# Designing an antibody Fv against a four helix bundle protein

The target is a four helix bundle protein from the Microgenomates group.

Target sequence: MISTKQRLEDRLPILLRSVVRLCKKYQTELIAKRIIPQLVASIGSIGANYQEATAAMSKKDFVKCLKIARKEARESIIWLEGMDELSDGADKQIPEITQEVKEVSYILTSIISKTES

Starting Fv, with VH and VL each numbered sequentially: VH: EVQLQESGPSLVKPSQTLSLTCSVTGDTIRIRILSWIRKFPGNKLEYMGYIFSNGFTDYHPSLKSRISITRDTSKNQHYLQLSSVTTEDTATYYCANGSLEYWGEGTLVTVSA VL: DIVLTQSPATLSVTPGDSVSLSCRASQSVSNYFHWYQQKSHESPRLLIKYASQLVSGIPSRFSGSGSGTDFTLSINSVETEDFGMYFCQQRFGESITFGGGTKLEIK

Predicted starting complex, target first:
């Protein structure tokens, strides 16, 4: 269990590795095979945009990068829920990963809101 | 539980567009992926394609030029359009979820002059 | 496309008989292989997923075996409710394909 005090910088690489392991289980399922590149790209983009935000030169650029990261987190949830349907809810790893992405999205929303206020 | 029901015209003329609706009721959260499948006379089943809840679609290669799968999330309805039909498109059409575990009842569409 | 060939086309049996239905793939599909039942005037019903995993709610008299190219659906002691069509399906290739079906009918 990742500590709630861990920085997103540390959580996001762990999340990506978890998603890659999940995708390996389904890589030859026809529908899953089609969405895996979308899911992996979306999860990776959360981390990439978060790192871009930490190097931002302005408040405006910081918020822009976080909004993109949050958009990617929300998109990832859609793909993960589709994977959960394909497994008939039998793979408990999927809801665990989905919950972590939801928490990331919530944290990003909080940071954005506080920065824009 | 979840229920799926196909509806639309049972007779379509050649060269027209076949248009069907899949209505989803009950536990709609289980339908994140909506698939269309058809069964020809002689019991041949063909997977036609699917749509995700965000609008992402993928189609059988032989149908890509003629098929469109869309959805209206406010109505819990999904639509199949197949253009330029011929008598070879006569089949029973089913909607189903992504894992192909929950199926509609099917609707027979005959393409005839 | 991966072609699935089911045999026999029709199988006539008496309730209580044990039967096996065969499906052969034109190339390996590993275990990405499923079995469906379709009774008259009903939609397809998933019985077995991933070659051998019995779907929740399906009677234990149904079982699946095989991998690669040769797959078998077995019904131990056929009941009257089991008569109908049976289809195999693969999801390994670039498209989902189905077999032509086996009709299980009363003798």
């Amino acid at each position: 269990m990742i500590s709630t005090k861990q920085r997103l910088e540390d959580r996001l690489p762990i999340l990506l590795r978890s998603v890659v392991r999940l995708c390996k289980k389904y890589q030859t399922e026809l529908i899953a095979k089609r969405i895996i590149p979308q899911l992996v790209a979306s999860i990776g983009s959360i981390g990439a945009n978060y790192q871009e935000a930490t190097a931002a030169m302005s408040k405006k650029d910081f918020v822009k990068c976080l909004k993109i990261a949050r958009k990617e987190a929300r998109e990832s949830i859609i793909w993960l829920e589709g994977m959960d349907e394909l497994s008939d809810g039998a793979d408990k790893q999927i809801p665990e990963i989905t919950q972590e992405v939801k928490e990331v999205s919530y944290i990003l929303t909080s940071i954005i809101s506080k920065t824009e206020s | 539980e979840v229920q799926l029901q196909e509806s639309g015209p049972s007779l379509v003329k050649p060269s027209q567009t076949l248009s069907l609706t899949c209505s989803v009721t009950g536990d709609t959260i289980r339908i994140r992926i909506l698939s269309w499948i058809r069964k020809f006379p002689g019991n041949k089943l063909e997977y036609m394609g699917y749509i995700f809840s965000n609008g992402f679609t993928d189609y059988h290669p032989s149908l890509k030029s003629r098929i469109s799968i869309t959805r209206d999330t406010s109505k819990n309805q999904h639509y199949l359009q197949l253009s330029s039909v011929t008598t070879e498109d006569t089949a029973t059409y089913y909607c189903a979820n992504g894992s192909l575990e929950y199926w509609g009842e099917g609707t027979l569409v005959t393409v005839s002059a | 496309d991966i072609v699935l060939t089911q045999s026999p086309a029709t199988l006539s049996v008496t309730p209580g008989d044990s039967v096996s239905l065969s499906c052969r793939a034109s190339q390996s599909v590993s275990n990405y292989f499923h079995w469906y039942q379709q009774k008259s005037h009903e939609s397809p019903r998933l019985l077995i997923k991933y070659a051998s995993q019995l779907v929740s709610g399906i009677p234990s008299r149904f079982s699946g075996s095989g991998s690669g190219t040769d797959f078998t659906l077995s019904i131990n002691s056929v009941e009257t409710e089991d008569f109908g069509m049976y289809f195999c399906q693969q999801r390994f290739g670039e498209s989902i394909t189905f077999g032509g079906g086996t009709k299980l009918e009363i003798k």

All structures and binding outcomes described here come from computation, and none from experiment.

1. What happens when VH S99K, VL Y50K and VL G93V enter the starting design together? The candidate is predicted to bind far worse, so the start remains the incumbent. VH K99, in CDR-H3, keeps its contact with target L86 and adds a salt bridge to D88, while VL V93 gains packing and a backbone hydrogen bond at target T28. In CDR-L2, however, VL Y50 hydrogen-bonded to target E29, and the lysine finds no lasting partner. Losing the tyrosine may outweigh the gains, though the three swaps cannot be separated.

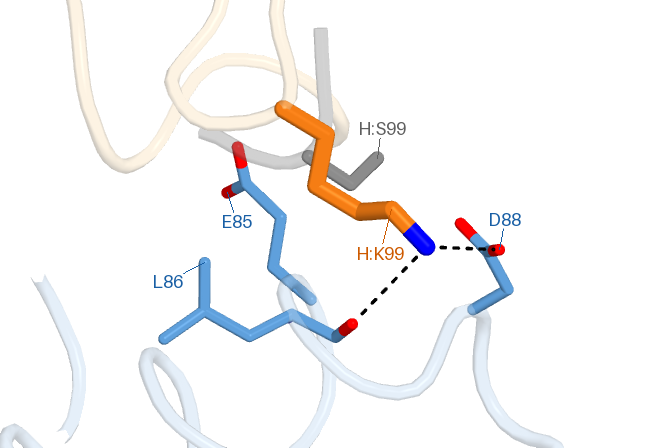
VH S99K beside target E85, L86 and D88, with the old side chain gray, the new one orange and target residues blue, as in all the close-ups. Here and below, any dashes link polar atoms that lie close in one sampled model; the text counts only contacts that most of the models share.

2. How does VH G98S, in CDR-H3, compare with the incumbent? It is predicted to impair binding and is dropped. The glycine's backbone hydrogen-bonded to target E85, whereas serine only grazes target I31, E85 and L86. Even a small side chain probably shifts the loop out of bonding position, and extra packing by VH I33 and F52 does not compensate.

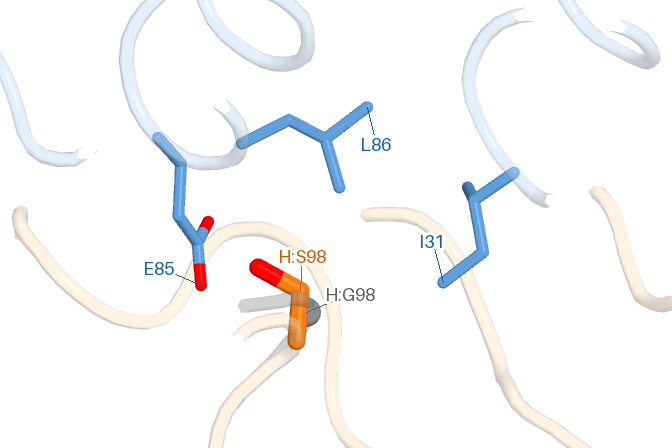
VH G98S with target I31, E85 and L86.

3. What does VH I33Y do in CDR-H1? This swap is predicted to be very harmful, and isoleucine stays. VH I33 rests against target G82, E85 and L86, with a backbone hydrogen bond to E85. The tyrosine version cannot be placed reliably on the target, so its contacts are unknown. A branched aliphatic side chain suits the shallow surface over a helix glycine, where a long aromatic one likely lacks room.

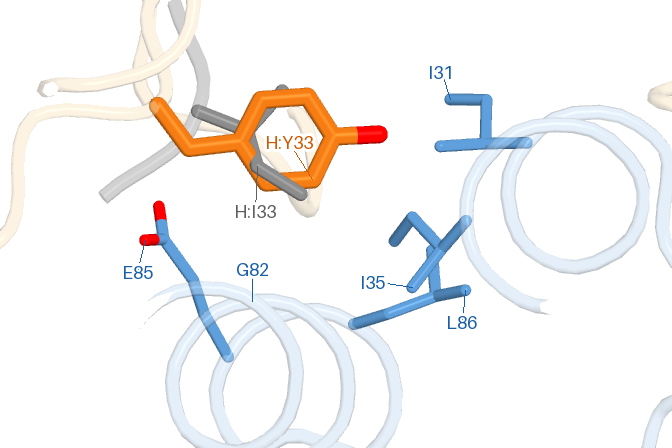
VH I33Y with target I31, I35, G82, E85 and L86.

4. What follows from pairing VH E101R with VL F92G? The pair is predicted to boost binding, and the candidate becomes the incumbent. VH E101, in CDR-H3, held a negative charge near target D88; arginine packs against that aspartate and forms a salt bridge, and VL K49 now packs there too. In CDR-L3, VL G92 gives up most of the phenylalanine's contact with target T28. Turning repulsion into attraction is the likelier source of the gain, although neither swap is tested alone.

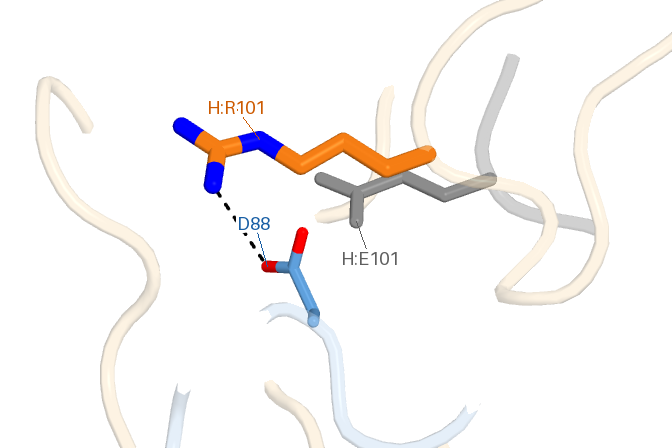
VH E101R with target D88.

5. Does VH S99N, in CDR-H3, make a difference? Predicted binding is about the same, and the incumbent stands. Serine lay against target L86 and D88; asparagine keeps L86 and uses its amide to hydrogen-bond to the backbone of target E85. Other contacts come and go, with VH R101 no longer packing on target D88 and VL Y50 losing its bond to target E29. The gains and losses may simply cancel.

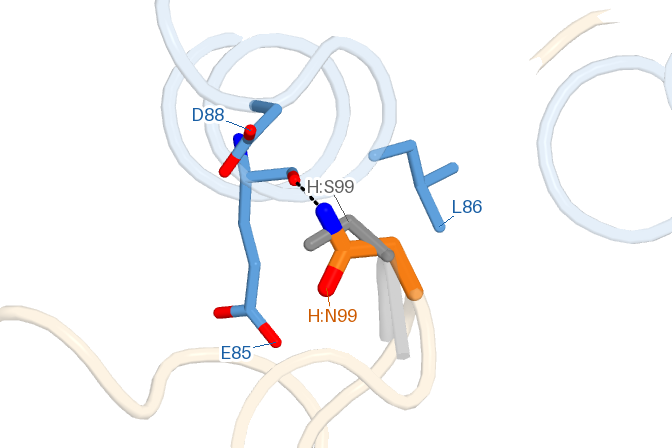
VH S99N with target E85, L86 and D88.

6. What about VH R30K together with VL G92P? The swaps are predicted to be harmless but bring no advantage, so neither is kept. At VH 30, in CDR-H1, either basic residue only brushes target E85. At VL 92, proline skims target T28 as glycine did. Both positions seem peripheral, and this part of CDR-L3 apparently tolerates a rigid residue.

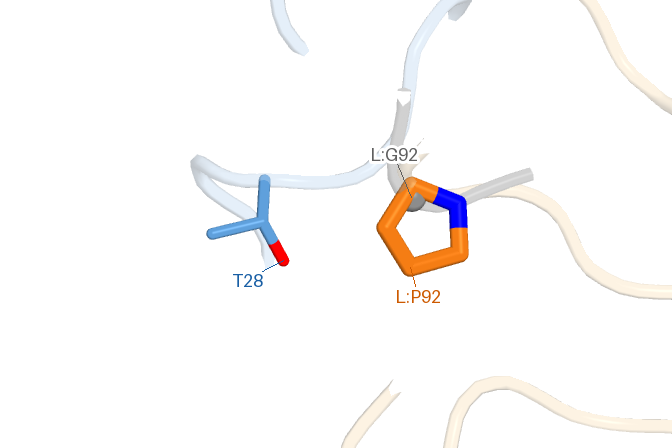
VL G92P with target T28.

7. How does VL S52T fare in CDR-L2? It leaves predicted binding essentially unchanged and is not retained. Neither serine nor threonine holds a contact with the target, so the added methyl group has nothing there to meet. A new contact between VL I96 and target I31 brings no evident benefit.

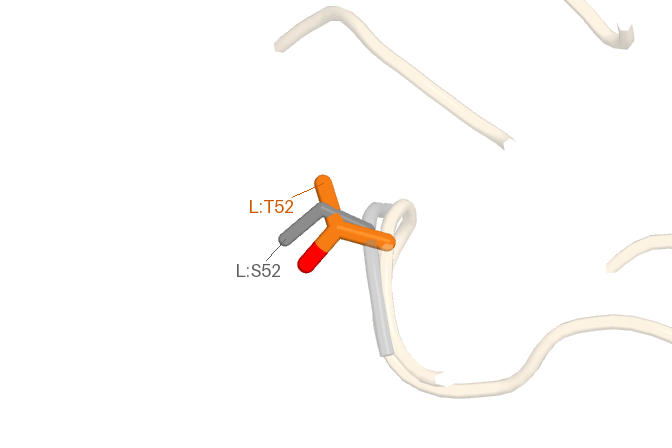
VL S52T, with no target residue close enough to draw.

8. What if two tyrosines become glutamates, through VH Y50E and VL Y32E? The candidate is a poorer predicted binder and is set aside. VL Y32, in CDR-L1, hydrogen-bonded to the backbone of target K25 and lay across T28 and E29. Glutamate keeps only the E29 contact, putting two negative charges together. VH E50 still touches target I31, but a carboxylate is a poor partner for that hydrophobic side chain. Either mismatch could contribute.

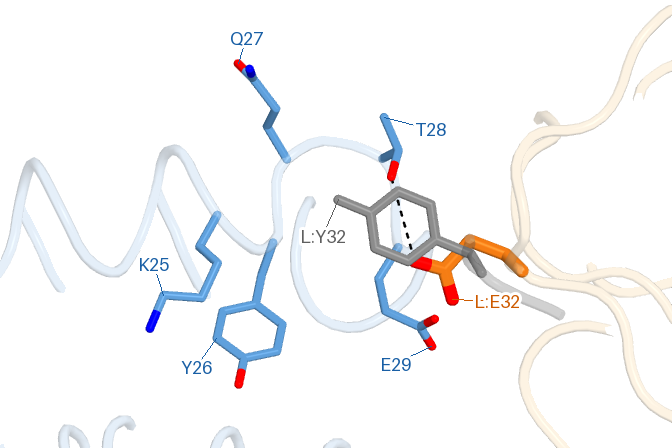
VL Y32E with target K25, Y26, Q27, T28 and E29.

9. What is the effect of combining VH R32Y, VH G98R and VL G92F? They are predicted to diminish binding sharply, and the incumbent stays. No dependable bound arrangement emerges, so only the old contacts offer clues. VH R32 made a salt bridge to target E81, and both it and VH G98 bonded to target E85 through backbone. Tyrosine removes the charge, and arginine may crowd a site where even serine was unfavorable. VL F92, which the starting design accommodated, is a weaker suspect.

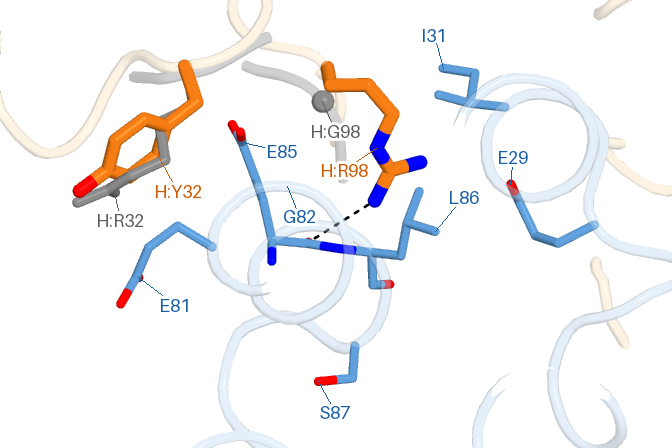
VH G98R and VH R32Y with target E29, I31, E81, G82, E85, L86 and S87.

10. Does VL S30G, in CDR-L1, alter the picture? The candidate is predicted to bind about as well as the incumbent, which is retained. This position has no stable target contact with either residue, so the hydroxyl appears dispensable. Added packing of VH R32 on target G82 and VH I33 on target I31 does not shift the outcome.

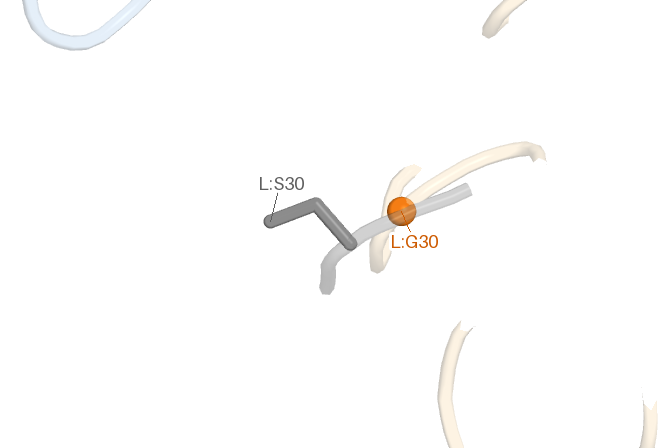
VL S30G, with no target residue near enough to show.

11. What comes of shortening a CDR-H1 side chain with VH I31V? The swap is predicted to be neutral and is not carried forward. Isoleucine and valine each make only glancing contact with target E85. Removing one carbon probably costs little because this residue, unlike the nearby VH I33, hardly engages the target.

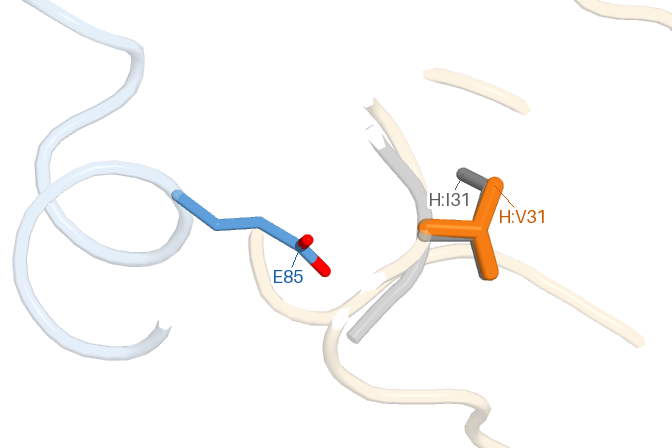
VH I31V with target E85.

12. How does VH S53K play out in CDR-H2? It is predicted to improve binding and gives a new incumbent. Serine scarcely reached target I78, whereas the long, positive lysine forms a salt bridge with target E81. Nearby, VH F52 trades target G82 for I31 and VH F56 gains target I35, while VL Y50 loses its bond to target E29. This single swap suggests that the acidic face of the helix welcomes another basic partner.

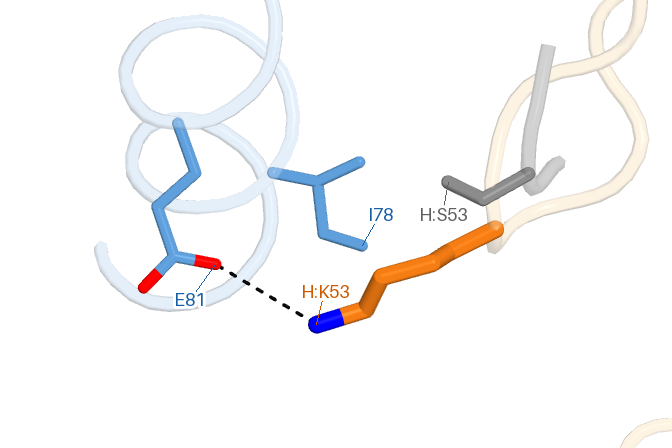
VH S53K with target I78 and E81.

13. What results from VH F52A, VL Y50V and VL E94W together? The candidate is a much poorer predicted binder and is discarded. VH F52 covered the hydrophobic patch of target I31, I35 and W79, and alanine retains just a trace of contact with W79. VL Y50, which in the incumbent bonds to the backbone of target L86 and lies against S87, gives way to a valine with no lasting contact. VL 94 merely brushes target L30 before and after. The two lost rings are the probable cause, in unknown shares.

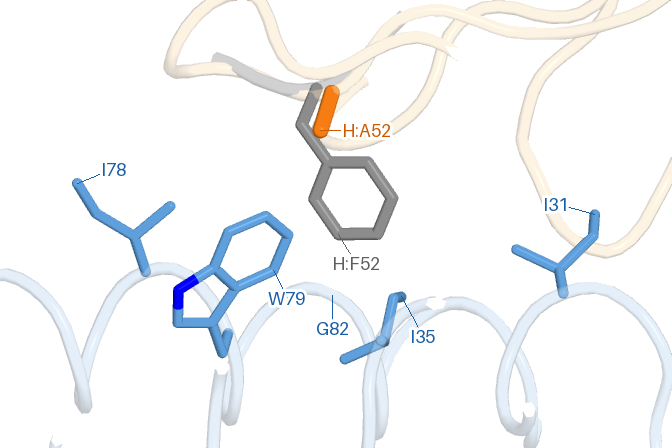
VH F52A with target I31, I35, I78, W79 and G82.

14. Does it matter if VL L54S puts a polar residue into CDR-L2? The swap is predicted to be harmless, with no gain, so the incumbent is unchanged. Neither leucine nor serine engages the target and the other contacts hold, which likely explains the indifference.

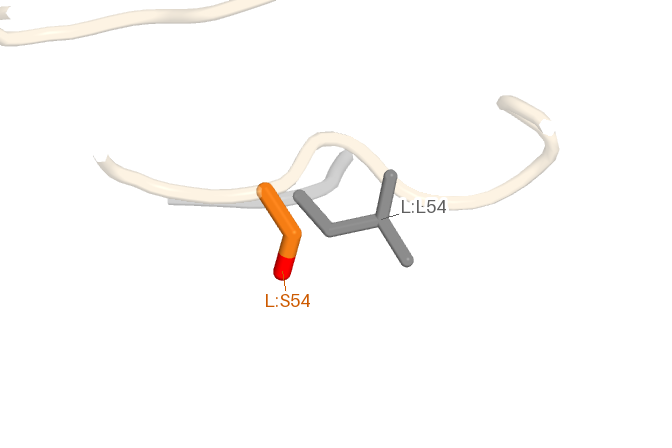
VL L54S, with no target residue within drawing range.

15. What happens with VH K53S and VL F33L? This candidate is predicted to bind worse, and both swaps are dropped. Serine at VH 53 gives up the salt bridge to target E81 and again only skims I78. VH F52 and F56 also lose their respective contacts with target I31 and I35. VL 33 makes no steady target contact either way. Since adding the lysine alone was favorable, its removal is the natural explanation.

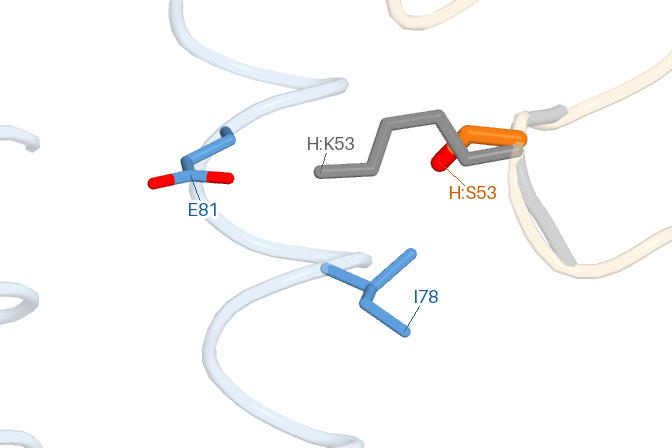
VH K53S with target I78 and E81.

16. And if VL F33L is paired with VH I29R instead? Predicted binding hardly moves, and neither swap is adopted. Both CDR1 positions stay clear of the target before and after, though VL Y50 loses its bond to the backbone of target L86. Tolerance of VL F33L here supports attributing the previous decline to VH K53S.

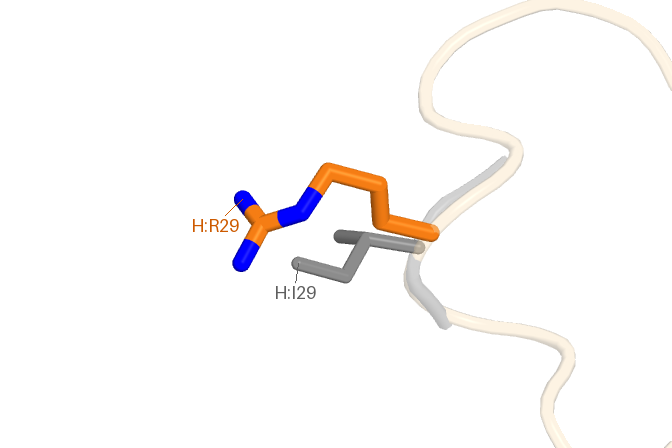
VH I29R, with no target residue close enough to draw.

17. What do VH I29R, VH S99N and VL L54S do in combination? Together they are predicted to be helpful, and all three pass into a new incumbent. VH N99 keeps the serine's contact with target L86 and adds hydrogen bonds to target D88 and the backbone of E85. VH R32 gains a bond to the backbone of target E81, and VH N54 one to target E75. VH R29 and VL S54 remain out of contact. The asparagine is the most direct explanation, yet it was neutral in candidate 5, so its value may depend on VH K53 or on the accompanying swaps.

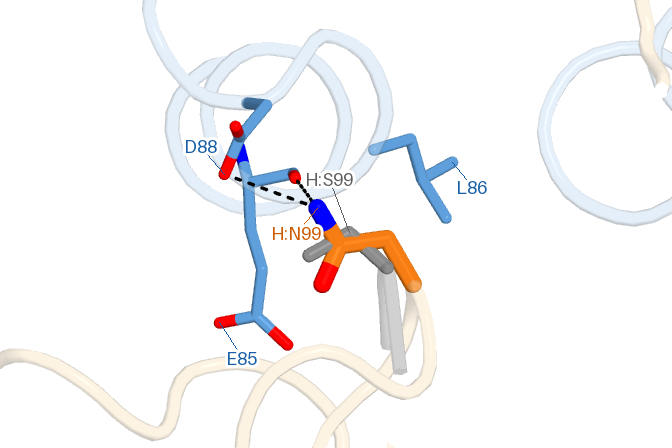
VH S99N with target E85, L86 and D88.

18. How does a candidate with VH I31L, VL R91Y and VL S95N fare? It is predicted to bind far worse, leaving the incumbent in place. VL R91, in CDR-L3, made a salt bridge to target E29 and a backbone-to-backbone hydrogen bond with target L30. Tyrosine lies against E29 but keeps neither interaction, and VH R32 also moves its salt bridge from target D84 to E81. VH 31 and VL 95 remain marginal contacts, which points to the lost arginine without isolating it.

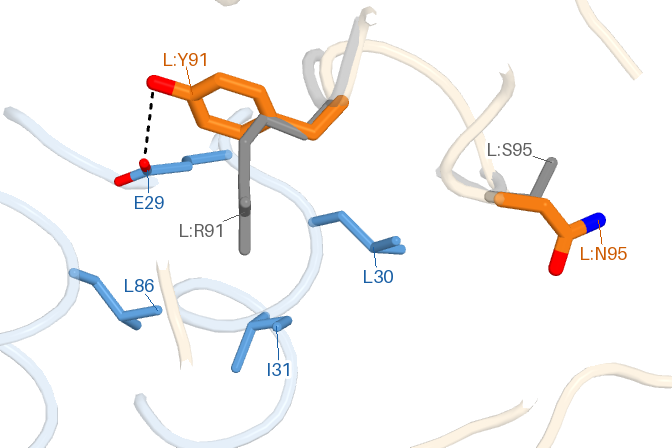
VL R91Y and VL S95N with target E29, L30, I31 and L86.

The best design overall is candidate 17, which is predicted to bind far better than the start. It carries VH I29R, S53K, S99N and E101R, plus VL L54S and F92G.

Its sequence: VH: EVQLQESGPSLVKPSQTLSLTCSVTGDTRRIRILSWIRKFPGNKLEYMGYIFKNGFTDYHPSLKSRISITRDTSKNQHYLQLSSVTTEDTATYYCANGNLRYWGEGTLVTVSA VL: DIVLTQSPATLSVTPGDSVSLSCRASQSVSNYFHWYQQKSHESPRLLIKYASQSVSGIPSRFSGSGSGTDFTLSINSVETEDFGMYFCQQRGGESITFGGGTKLEIK

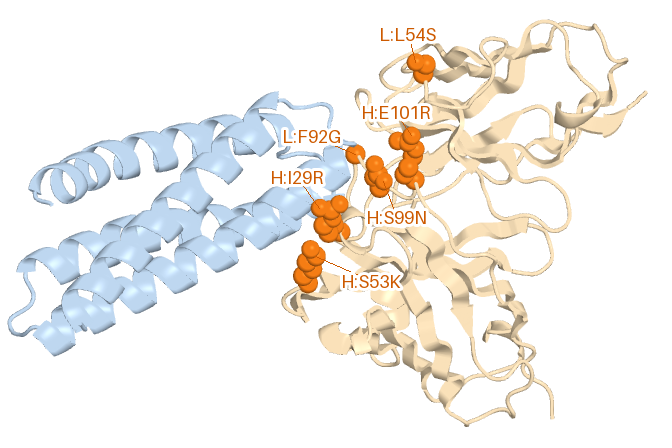
The whole final complex, with the target pale blue, the binder pale orange and side chains that differ from the start shown as orange spheres.

For this target, the predictions favor a hydrophobic center surrounded by matched charges. VH Y50, F52 and F56 supply aromatic rings for the patch formed by target I31, I35 and W79. VH I33 provides a compact aliphatic fit against target G82, E85 and L86, and VH G98 lets the backbone reach target E85. The amide of VH N99 suits target E85 and D88, at least in the final combination.

Acidic target residues call for basic partners: VH K53 for E81, VH R32 for E81 or D84, VH R101 and VL K49 for D88, and VL R91 for E29. Acidic binder residues belong on the opposite side, where VH D58 meets target R34 and VL E94 meets target K33. The predictions also favor keeping VL Y32 and Y50, whose tyrosines hydrogen-bond to target backbone, although each was replaced only alongside other swaps.

The models argue against a large ring at VH 33, a side chain at VH 98, acids facing target E29 or D88, and removal of the contacting aromatics or arginines. Peripheral positions such as VH 30 and 31 and VL 30, 52 and 54 appear tolerant, but offer little predicted gain on their own.